Biochemist: The target is a chromosome segregation ATPase from Nostocales: MPPIQPVEPSLQPPVNGNWYLLSVRSKKRELFLKYLELAITQNNLRELILQVQIPQESVYEDIVLVNLSNFKTAYTFLQKVDCFQNIERKPLQSEQVTRMLASKQK

The starting antibody Fv, numbered sequentially along each chain, is: VH: EVQLQESGPSLVKPSQTLSLTCSVTGDSTSYLFRSWIRKFPGNKLEYMGYILYGGSTNYHPSLKSRISITRDTSKNQYYLQLNSVTTEDTATYYCASGVLEVWGAGTTVTVSS VL: DIVLTQSPATLSVTPGDSVSLSCRASQSVEKALHWYQQKSHESPRLLIKYAKELASGIPSRFSGSGSGTDFTLSINSVETEDFGMYFCQQFHSSSYTFGGGTKLEIK

This is the structural model for those sequences.
């Protein structure tokens, strides 16, 4: 059985995890995101990997921000995704996430 | 089973904005990628771009100046806007989810005076 | 942009024949290649993932092989429902691109 909740118009995914800084192989962020999507659907990881966001400034070109419900379990899967390089064990503060995502691409 | 359905006008005049909606039903989980693709007369497929679940977008370079993809997660819908259309934008438009794993039925849009 | 060149453009066969369809990339796409079938008046249907993994619900007579720049879709013992268009599509670059297609038609 797939993990089942009906799509409801007013329901948002809960943001009950922590944000982490994930780095990918140089210049491979786009490809990593595609492999991540395939891994999420193949292994049914949406309750584990709650959100994925991309900072827009070029200094963050190899950075992905991920919201994880359980770091240790998520790491087991994330480290197998092609183009994965590292994920910082220490969660980001919400202010850091907001600042990184507020930047605009030139 | 995930199901996708495109909706919008079948006829648009040159210089106007083409606006399409993709409605997603039957989905028990959200896909990360939400994409628009079009098929021209003559069966050539062009990937137009995507929006991630979190809102980040990426567009085909030839369309970047006039395309916008947005979403409304509360309605489980996402949208295509293509500004300043010409007859060369006449195509069948598809929405798709994932790394193009599930496709909508397609909607044919003609750009004509 | 990565150009995908499919050959032949048209392949005429009798049901029961086995066939191979070619897709060549202008630069390496590693394993980041999907195969689709599109019949008349239908949306594309995913057949093969990652160059060689059979998609859910796809009959085992379909198989994929290759990596890098040279890819093959094989259909063992073509059935009447297999006639239609076949496209390869790469997702290695930021812009997905599609091959021009191979039309599989009855001889």
């Amino acid at each position: 059985m797939p993990p089942i909740q009906p799509v409801e118009p007013s329901l948002q995914p809960p943001v009950n995890g922590n944000w982490y800084l994930l780095s990918v192989r140089s210049k491979k962020r786009e490809l990593f995101l595609k492999y991540l999507e395939l891994a999420i659907t193949q292994n049914n990881l949406r309750e584990l990997i709650l959100q994925v966001q991309i900072p827009q400034e070029s200094v963050y070109e190899d950075i992905v921000l991920v919201n994880l419900s359980n770091f240790k379990t998520a790491y087991t899967f994330l480290q197998k995704v092609d183009c994965f390089q590292n994920i910082e064990r220490k969660p980001l503060q919400s202010e850091q996430v907001t600042r990184m995502l507020a930047s605009k691409q030139k | 089973e995930v199901q996708l359905q495109e909706s919008g006008p079948s006829l648009v005049k040159p210089s106007q904005t083409l606006s399409l909606t993709c409605s997603v039903t039957g989905d028990s989980t959200s896909y990360l990628f939400r994409s628009w693709i079009r098929k021209f007369p003559g069966n050539k497929l062009e990937y137009m771009g995507y929006i991630l679940y979190g809102g980040s977008t990426n567009y085909h370079p030839s369309l970047k100046s006039r395309i916008s993809i947005t979403r409304d997660t509360s309605k489980n819908q996402y949208y295509l806007q293509l500004n300043s259309v010409t007859t060369e934008d006449t195509a069948t438009y598809y929405c798709a989810s994932g790394v193009l794993e599930v496709w909508g039925a397609g909607t044919t849009v003609t750009v004509s005076s | 942009d990565i150009v995908l060149t499919q050959s032949p453009a048209t392949l005429s066969v009798t049901p029961g024949d086995s066939v191979s369809l070619s897709c060549r990339a202008s630069q390496s796409v590693e394993k980041a290649l999907h195969w689709y079938q599109q019949k008349s008046h239908e949306s594309p249907r995913l057949l093969i993932k990652y160059a060689k993994e059979l998609a859910s619900g796809i009959p085992s007579r379909f198989s994929g092989s290759g990596s890098g720049t040279d890819f093959t879709l094989s259909i063992n013992s073509v059935e009447t429902e297999d006639f239609g268009m076949y496209f390869c599509q790469q997702f290695h670059s930021s812009s997905y691109t599609f091959g021009g297609g191979t039309k599989l038609e009855i001889k």

Structural biologist: All structures and binding outcomes here are computed predictions, not measurements.

Biochemist: The first candidate is H:F33W, with H: and L: marking the binder's heavy and light chains; unprefixed residues are the target's. In CDR-H1, H:Phe33 rests against Leu33, Lys34 and Glu37. Would you call the result a stronger or weaker binder?

Structural biologist: Much weaker, by prediction. No reliable pose emerges, perhaps because the larger indole cannot fit against this helix.

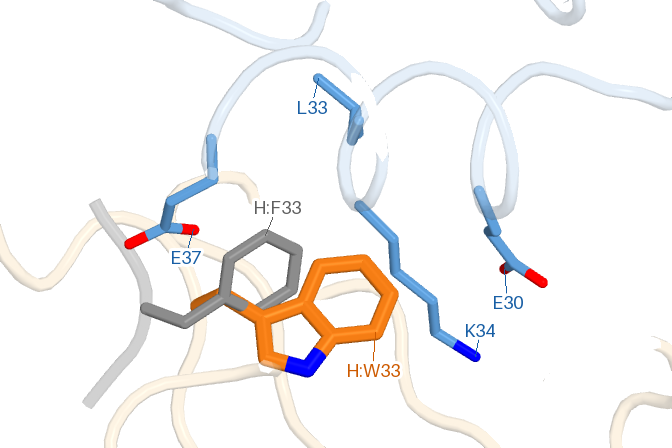
H:F33W, with the old side chain gray, the new one orange, and target residues Glu30, Leu33, Lys34 and Glu37 blue. Each close-up shows one of several predicted models, with close polar atoms joined by dashes; the text goes by what most predictions agree on, which may be fewer bonds.

Biochemist: Nearby H:Tyr31 touches Glu37 and Thr41. Does H:Y31H together with H:F33S push affinity up or down?

Structural biologist: Predicted affinity goes far down, with no dependable pose. Lost aromatic packing may be responsible, but neither substitution is isolated.

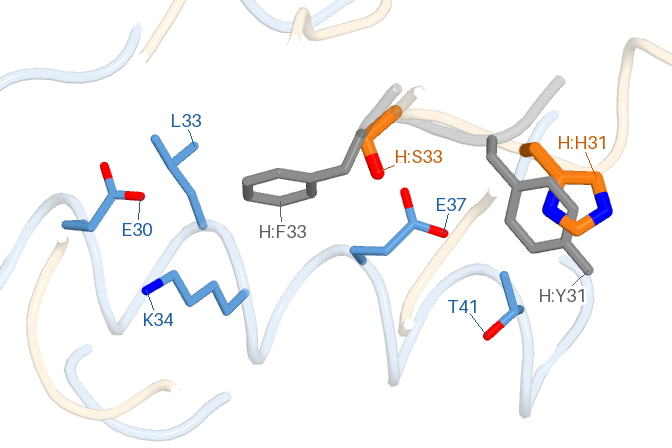
H:Y31H and H:F33S, overlaid on the earlier pose, with Leu33, Lys34, Glu37 and Thr41.

Biochemist: L:Lys52 in CDR-L2 has no steady target contact. Can L:K52S be regarded as beneficial?

Structural biologist: Yes, it is predicted to help, and becomes the running best. Serine makes no lasting contact either; the pose shifts and L:Tyr50 leaves Leu38. The contacts don't explain the gain.

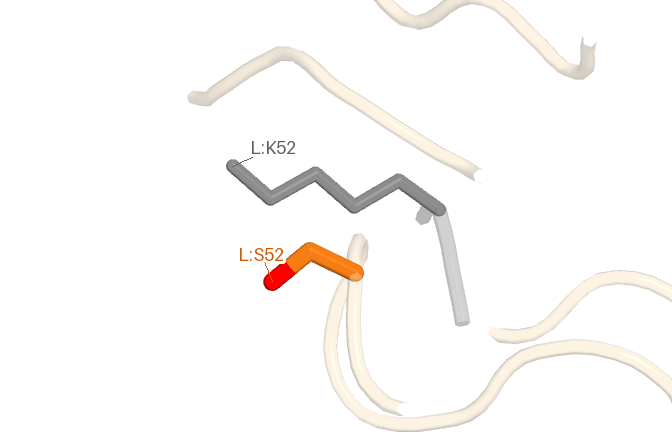
L:K52S, with no target residue close enough to draw.

Biochemist: L:Glu30 in CDR-L1 sits near the like-charged Asp82, and L:Tyr50 in CDR-L2 leans on Tyr35. Is L:E30F with L:Y50N likely to strengthen binding?

Structural biologist: No, it is expected to weaken it. L:Phe30 finds no steady partner, while L:Asn50 hydrogen-bonds to Tyr35. Removing the repulsion may not repay the lost packing, though the effects can't be separated.

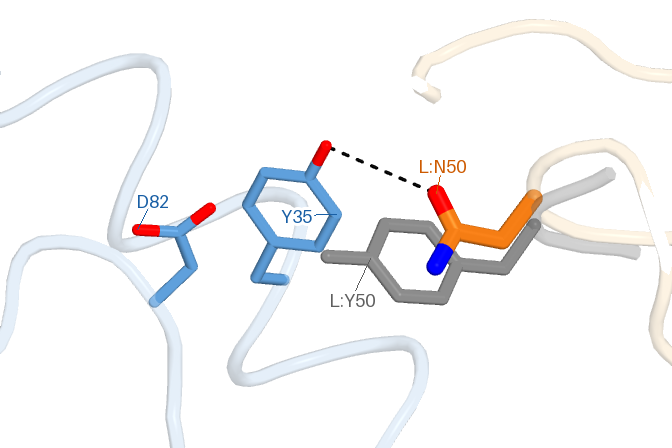
L:Y50N, shown with Tyr35 and Asp82.

Biochemist: H:Gly54 in CDR-H2 grazes Pro9 and Gln53, and H:Gly98 in CDR-H3 grazes Glu37. Any binding benefit from H:G54N with H:G98R?

Structural biologist: None; the pair is a severe predicted liability and yields no trustworthy pose. Either site may need glycine's small size or backbone freedom.

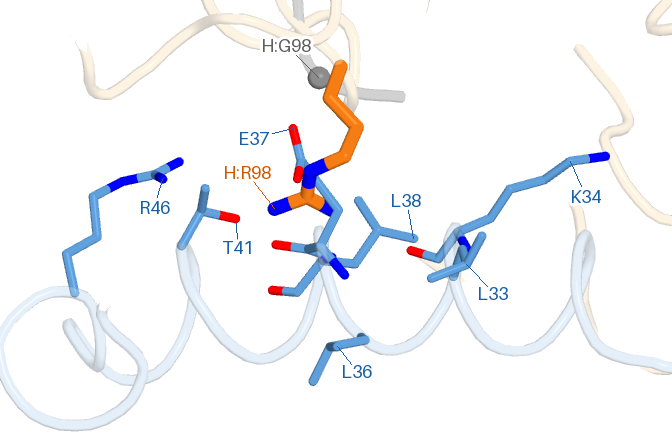
H:G98R, overlaid on the earlier pose, with Lys34, Glu37, Leu38 and Thr41.

Biochemist: H:Tyr31 now touches Glu37 and Arg46, while H:Leu52 in CDR-H2 has no steady partner. Which binds more tightly, the variant with H:Y31D and H:L52V or the running best?

Structural biologist: The running best, by a wide computed margin. The variant can't be placed reliably. Aspartate beside Glu37 could be repelled, but the valine may also contribute.

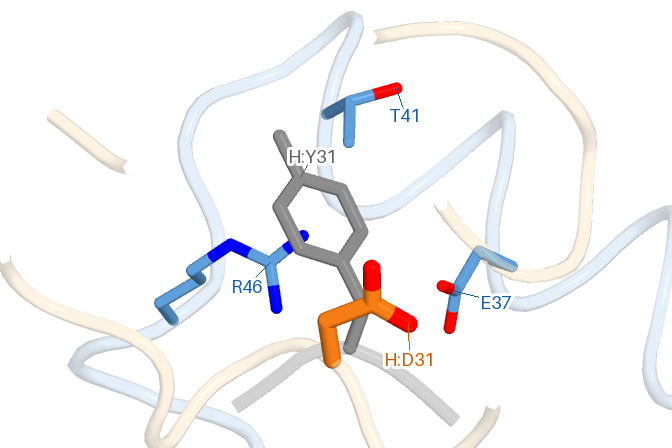
H:Y31D, overlaid on the earlier pose, with Glu37, Thr41 and Arg46.

Biochemist: H:Phe33 still covers Leu33, Lys34 and Glu37; H:Gly55 in CDR-H2 makes no stable contact. Would H:F33Q with H:G55Q give a stronger or weaker binder?

Structural biologist: Far weaker, as modelled, with no convincing pose. A flexible amide probably replaces the ring poorly, although H:G55Q could share the blame.

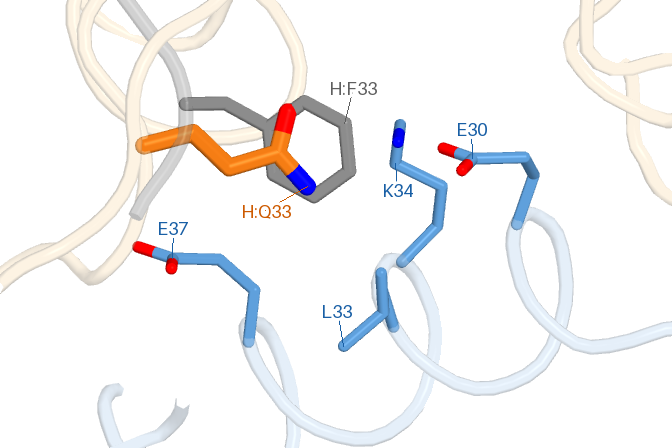
H:F33Q, shown with Glu30, Leu33, Lys34 and Glu37.

Biochemist: H:Leu32 in CDR-H1 nestles against Leu33, Glu37 and Val52, its backbone hydrogen-bonded to Glu37. Does H:L32A move affinity up or down?

Structural biologist: Sharply down in the prediction, and the pose becomes uncertain. Alanine is presumably too short to bridge the target's helix and strand.

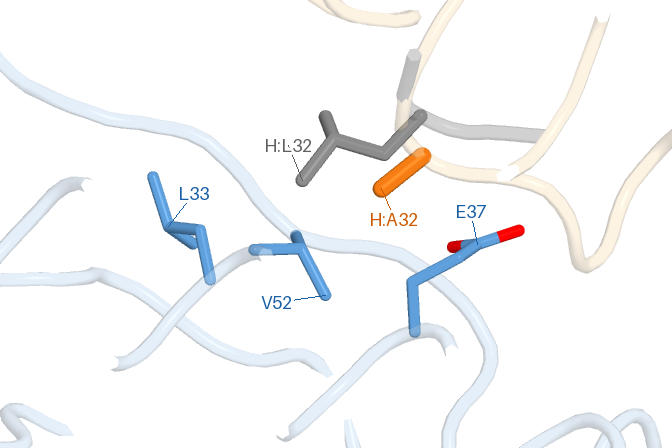
H:L32A, shown with Leu33, Glu37 and Val52.

Biochemist: H:F33G removes the side chain lying across Leu33, Lys34 and Glu37. Is that beneficial for engagement?

Structural biologist: No, it is predicted to be highly detrimental. No credible pose remains, which suggests the ring itself supports the interface.

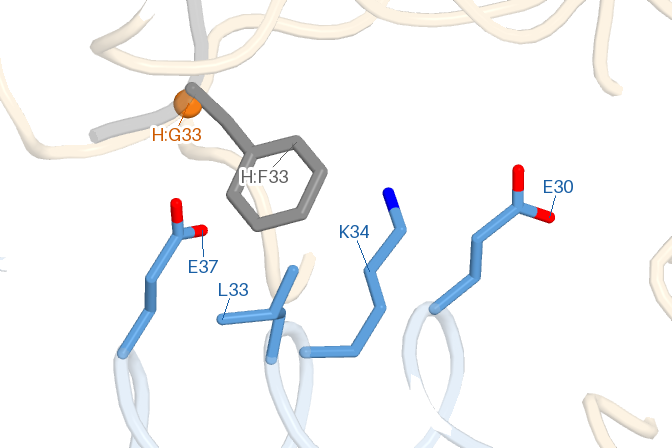
H:F33G, shown with Glu30, Leu33, Lys34 and Glu37.

Biochemist: Back to L:Tyr50, which lies against Tyr35. Is L:Y50E likely to strengthen binding?

Structural biologist: Yes, that is the prediction, and it joins L:K52S in the running best. Glutamate contacts both Tyr35 and Leu38. As the pose shifts, H:Thr29 gains a backbone hydrogen bond to Arg46 and L:Phe91 loses one to Lys34, so the benefit may come from reseating the binder.

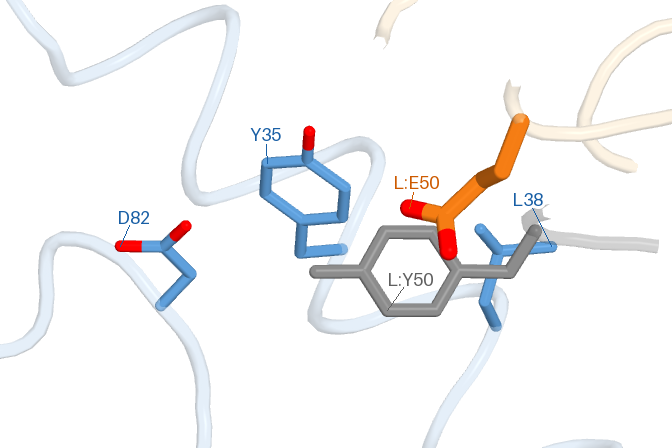
L:Y50E, shown with Tyr35, Leu38 and Asp82.

Biochemist: L:Tyr96 in CDR-L3 hydrogen-bonds to Glu30 and presses on Lys34. Any benefit from L:Y96L?

Structural biologist: Yes, a predicted benefit, and it is carried forward. Leucine only brushes Lys34, but the binder shifts: H:Ser56 hydrogen-bonds to Gln56 and H:Glu101 to Thr41, while bonds to Arg46, Gln53 and Ile54 disappear. Less bulk may permit a better overall fit.

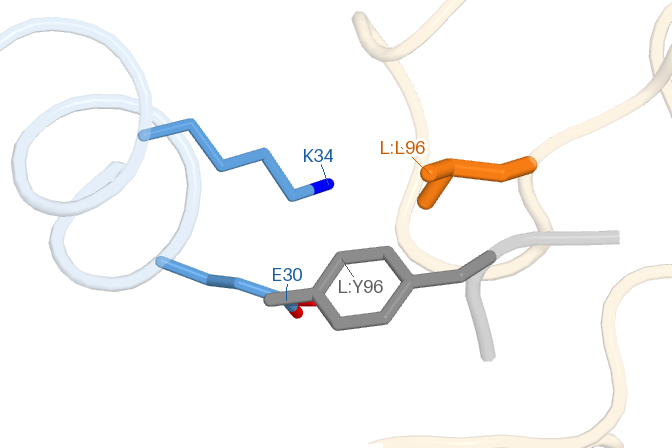
L:Y96L, shown with Glu30 and Lys34.

Biochemist: H:Val99 in CDR-H3 touches Lys34, Glu37 and Leu38; L:Phe91 in CDR-L3 covers Leu31, Lys34, Tyr35 and Leu38. Compare H:V99F plus L:F91D with the running best: which binds more tightly?

Structural biologist: The running best is predicted to. In a shifted pose, L:Asp91 forms a salt bridge with Lys34, and H:Phe99 meets Lys34 and Glu37, but both lose Leu38. The charge pair probably cannot replace that hydrophobic packing.

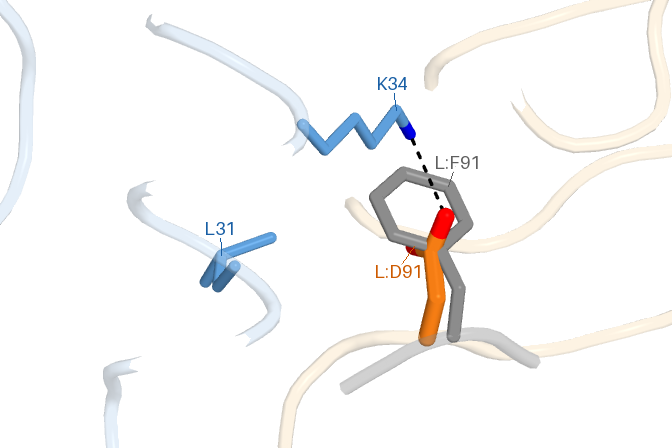
L:F91D with Leu31 and Lys34, the earlier binder overlaid on the new pose.

Biochemist: L:His92 in CDR-L3 only skims Lys28 and Leu31. Would L:H92Y make a stronger or weaker binder?

Structural biologist: Weaker, as computed. Tyrosine hydrogen-bonds to Lys28 and rests on Leu31, but CDR-H1 loses contacts with Leu33, Glu37 and Thr41. Those losses seem to outweigh the local gain.

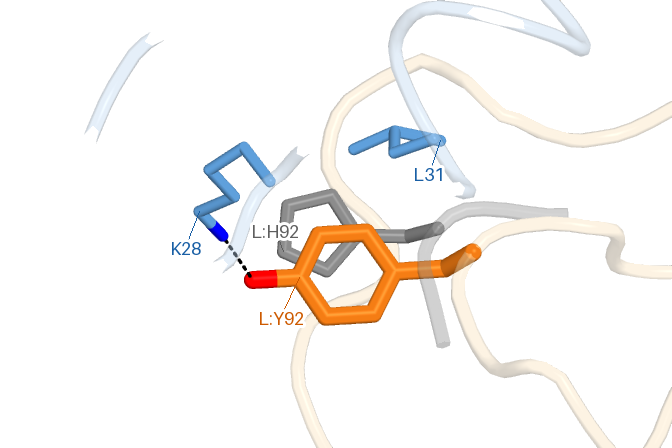
L:H92Y, shown with Lys28 and Leu31.

Biochemist: With H:Phe33 still spanning Leu33, Lys34 and Glu37, does H:F33M push affinity up or down?

Structural biologist: Far down, by prediction, and the binder sits differently. Methionine keeps only the Glu37 contacts. Taken with the other replacements here, this suggests that phenylalanine's size and flat shape matter beyond hydrophobicity.

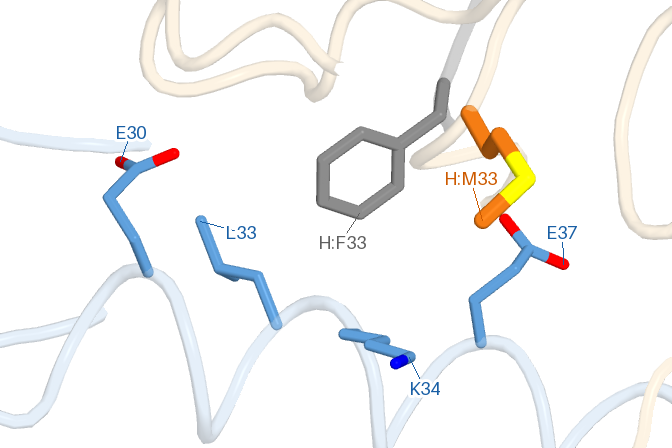
H:F33M, shown with Glu30, Leu33, Lys34 and Glu37.

Biochemist: H:Leu52 now lightly touches Leu33 and Ile54. Can H:L52H be considered beneficial?

Structural biologist: No, it is modelled as detrimental. Histidine settles against Ile54, but hydrogen bonds from the H:Phe33 backbone to Glu37 and from H:Ser56 to Gln56 vanish, which may explain the decline.

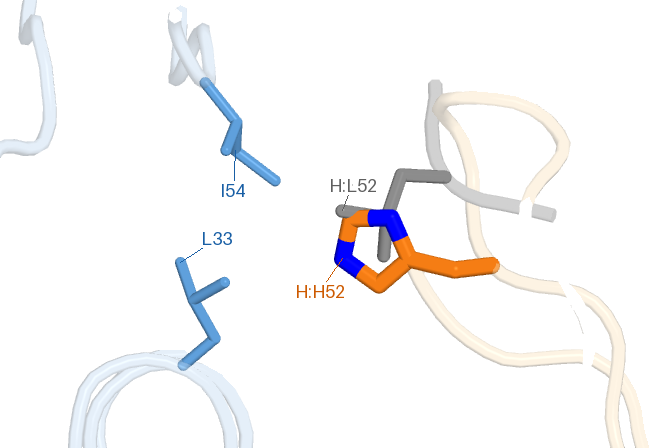
H:L52H, shown with Leu33 and Ile54.

Biochemist: H:Ser30 in CDR-H1 makes a backbone hydrogen bond to Arg46, and L:Leu96 hardly reaches Lys34. Is H:S30K with L:L96D likely to strengthen binding?

Structural biologist: Yes, predicted binding improves, and both enter the running best. L:Asp96 forms a salt bridge with Lys34, while H:Lys30 merely grazes Glu37, Thr41 and Arg46. The pose shifts, moving H:Leu32 from Leu33 onto Glu37 and Ile40. The salt bridge is a plausible cause, but neither substitution appears alone.

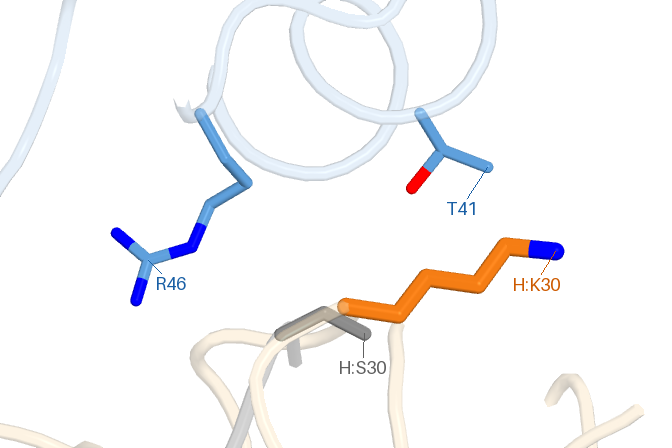
H:S30K, shown with Thr41 and Arg46.

Biochemist: H:Leu32 now contacts Glu37, Ile40, Arg46 and Val52, and L:Asp96 pairs with Lys34. Any benefit from H:L32Y with L:D96E?

Structural biologist: None; they are a large predicted liability. The salt bridge survives, but the pose shifts and H:Tyr32 retains only its Val52 packing and backbone bond to Glu37. Tyrosine may be too bulky there, though the longer glutamate could matter too.

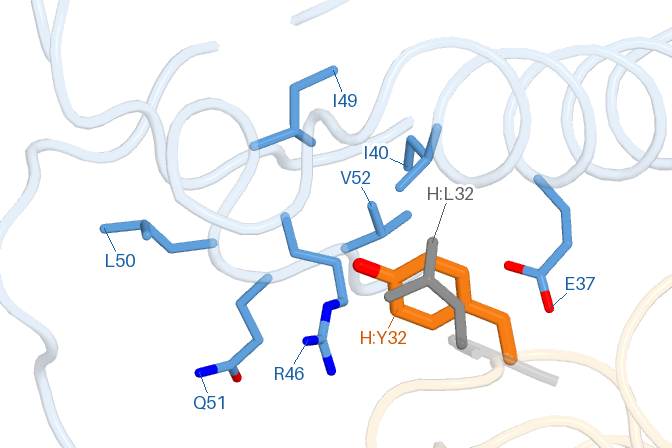
H:L32Y, shown with Glu37, Ile40, Arg46 and Val52.

Biochemist: H:Tyr31 lies against Glu37 and Thr41. Which binds more tightly, the H:Y31N variant or the running best?

Structural biologist: The running best, according to the prediction. Asparagine hydrogen-bonds to Glu37 but misses Thr41, and H:Leu32 slips off Ile40 as the pose shifts. The broad ring probably helps seat the loop.

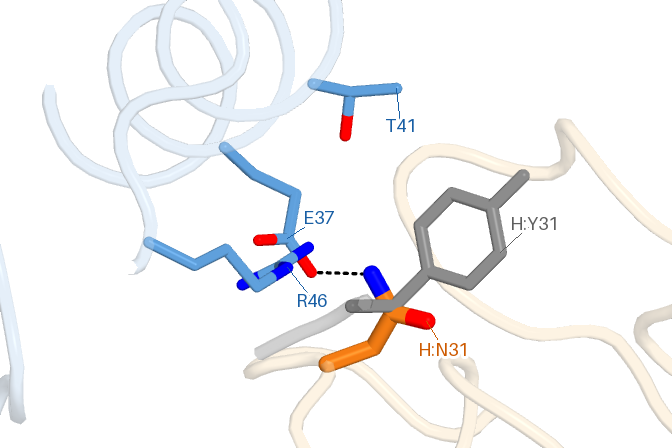
H:Y31N, shown with Glu37, Thr41 and Arg46.

Biochemist: Which candidate is best overall?

Structural biologist: The one carrying H:S30K, L:Y50E, L:K52S and L:Y96D, the last reached through leucine. It has a confidently modelled interface and is predicted to bind far better than the start: VH: EVQLQESGPSLVKPSQTLSLTCSVTGDSTKYLFRSWIRKFPGNKLEYMGYILYGGSTNYHPSLKSRISITRDTSKNQYYLQLNSVTTEDTATYYCASGVLEVWGAGTTVTVSS VL: DIVLTQSPATLSVTPGDSVSLSCRASQSVEKALHWYQQKSHESPRLLIKEASELASGIPSRFSGSGSGTDFTLSINSVETEDFGMYFCQQFHSSSDTFGGGTKLEIK

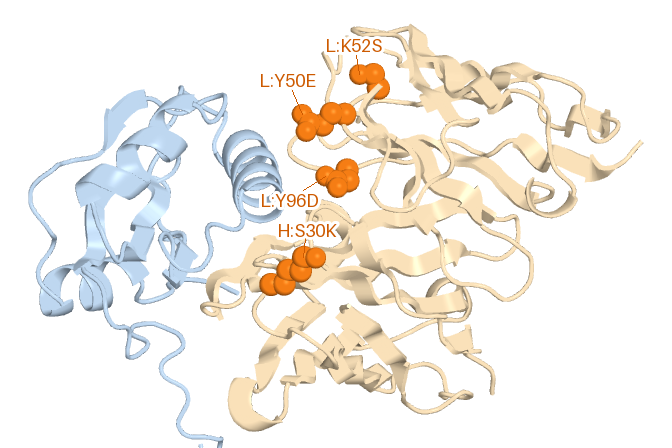
The whole final complex, target pale blue and binder pale orange, with side chains that differ from the start as orange spheres.

Biochemist: So what does this target want from a binder?

Structural biologist: The predictions favor close packing along the helical stretch from Glu30 to Thr41. CDR-H1 is central, with the broad ring of H:Tyr31, the branched H:Leu32 reaching Ile40 and Val52, and H:Phe33 lying across Leu33, Lys34 and Glu37. Hydrophobic H:Val99 and L:Phe91 cover Leu38, while CDR-H2 hydrogen-bonds to Glu30 and the strand at Gln51 and Gln53.

In the light chain they favor L:Glu50, the small L:Ser52 and, at least alongside H:Lys30, the short acid L:Asp96 facing Lys34. They disfavor resizing the side chains from H:Tyr31 to H:Phe33, replacing H:Gly54 and H:Gly98 together, and gaining a polar contact at the expense of established packing.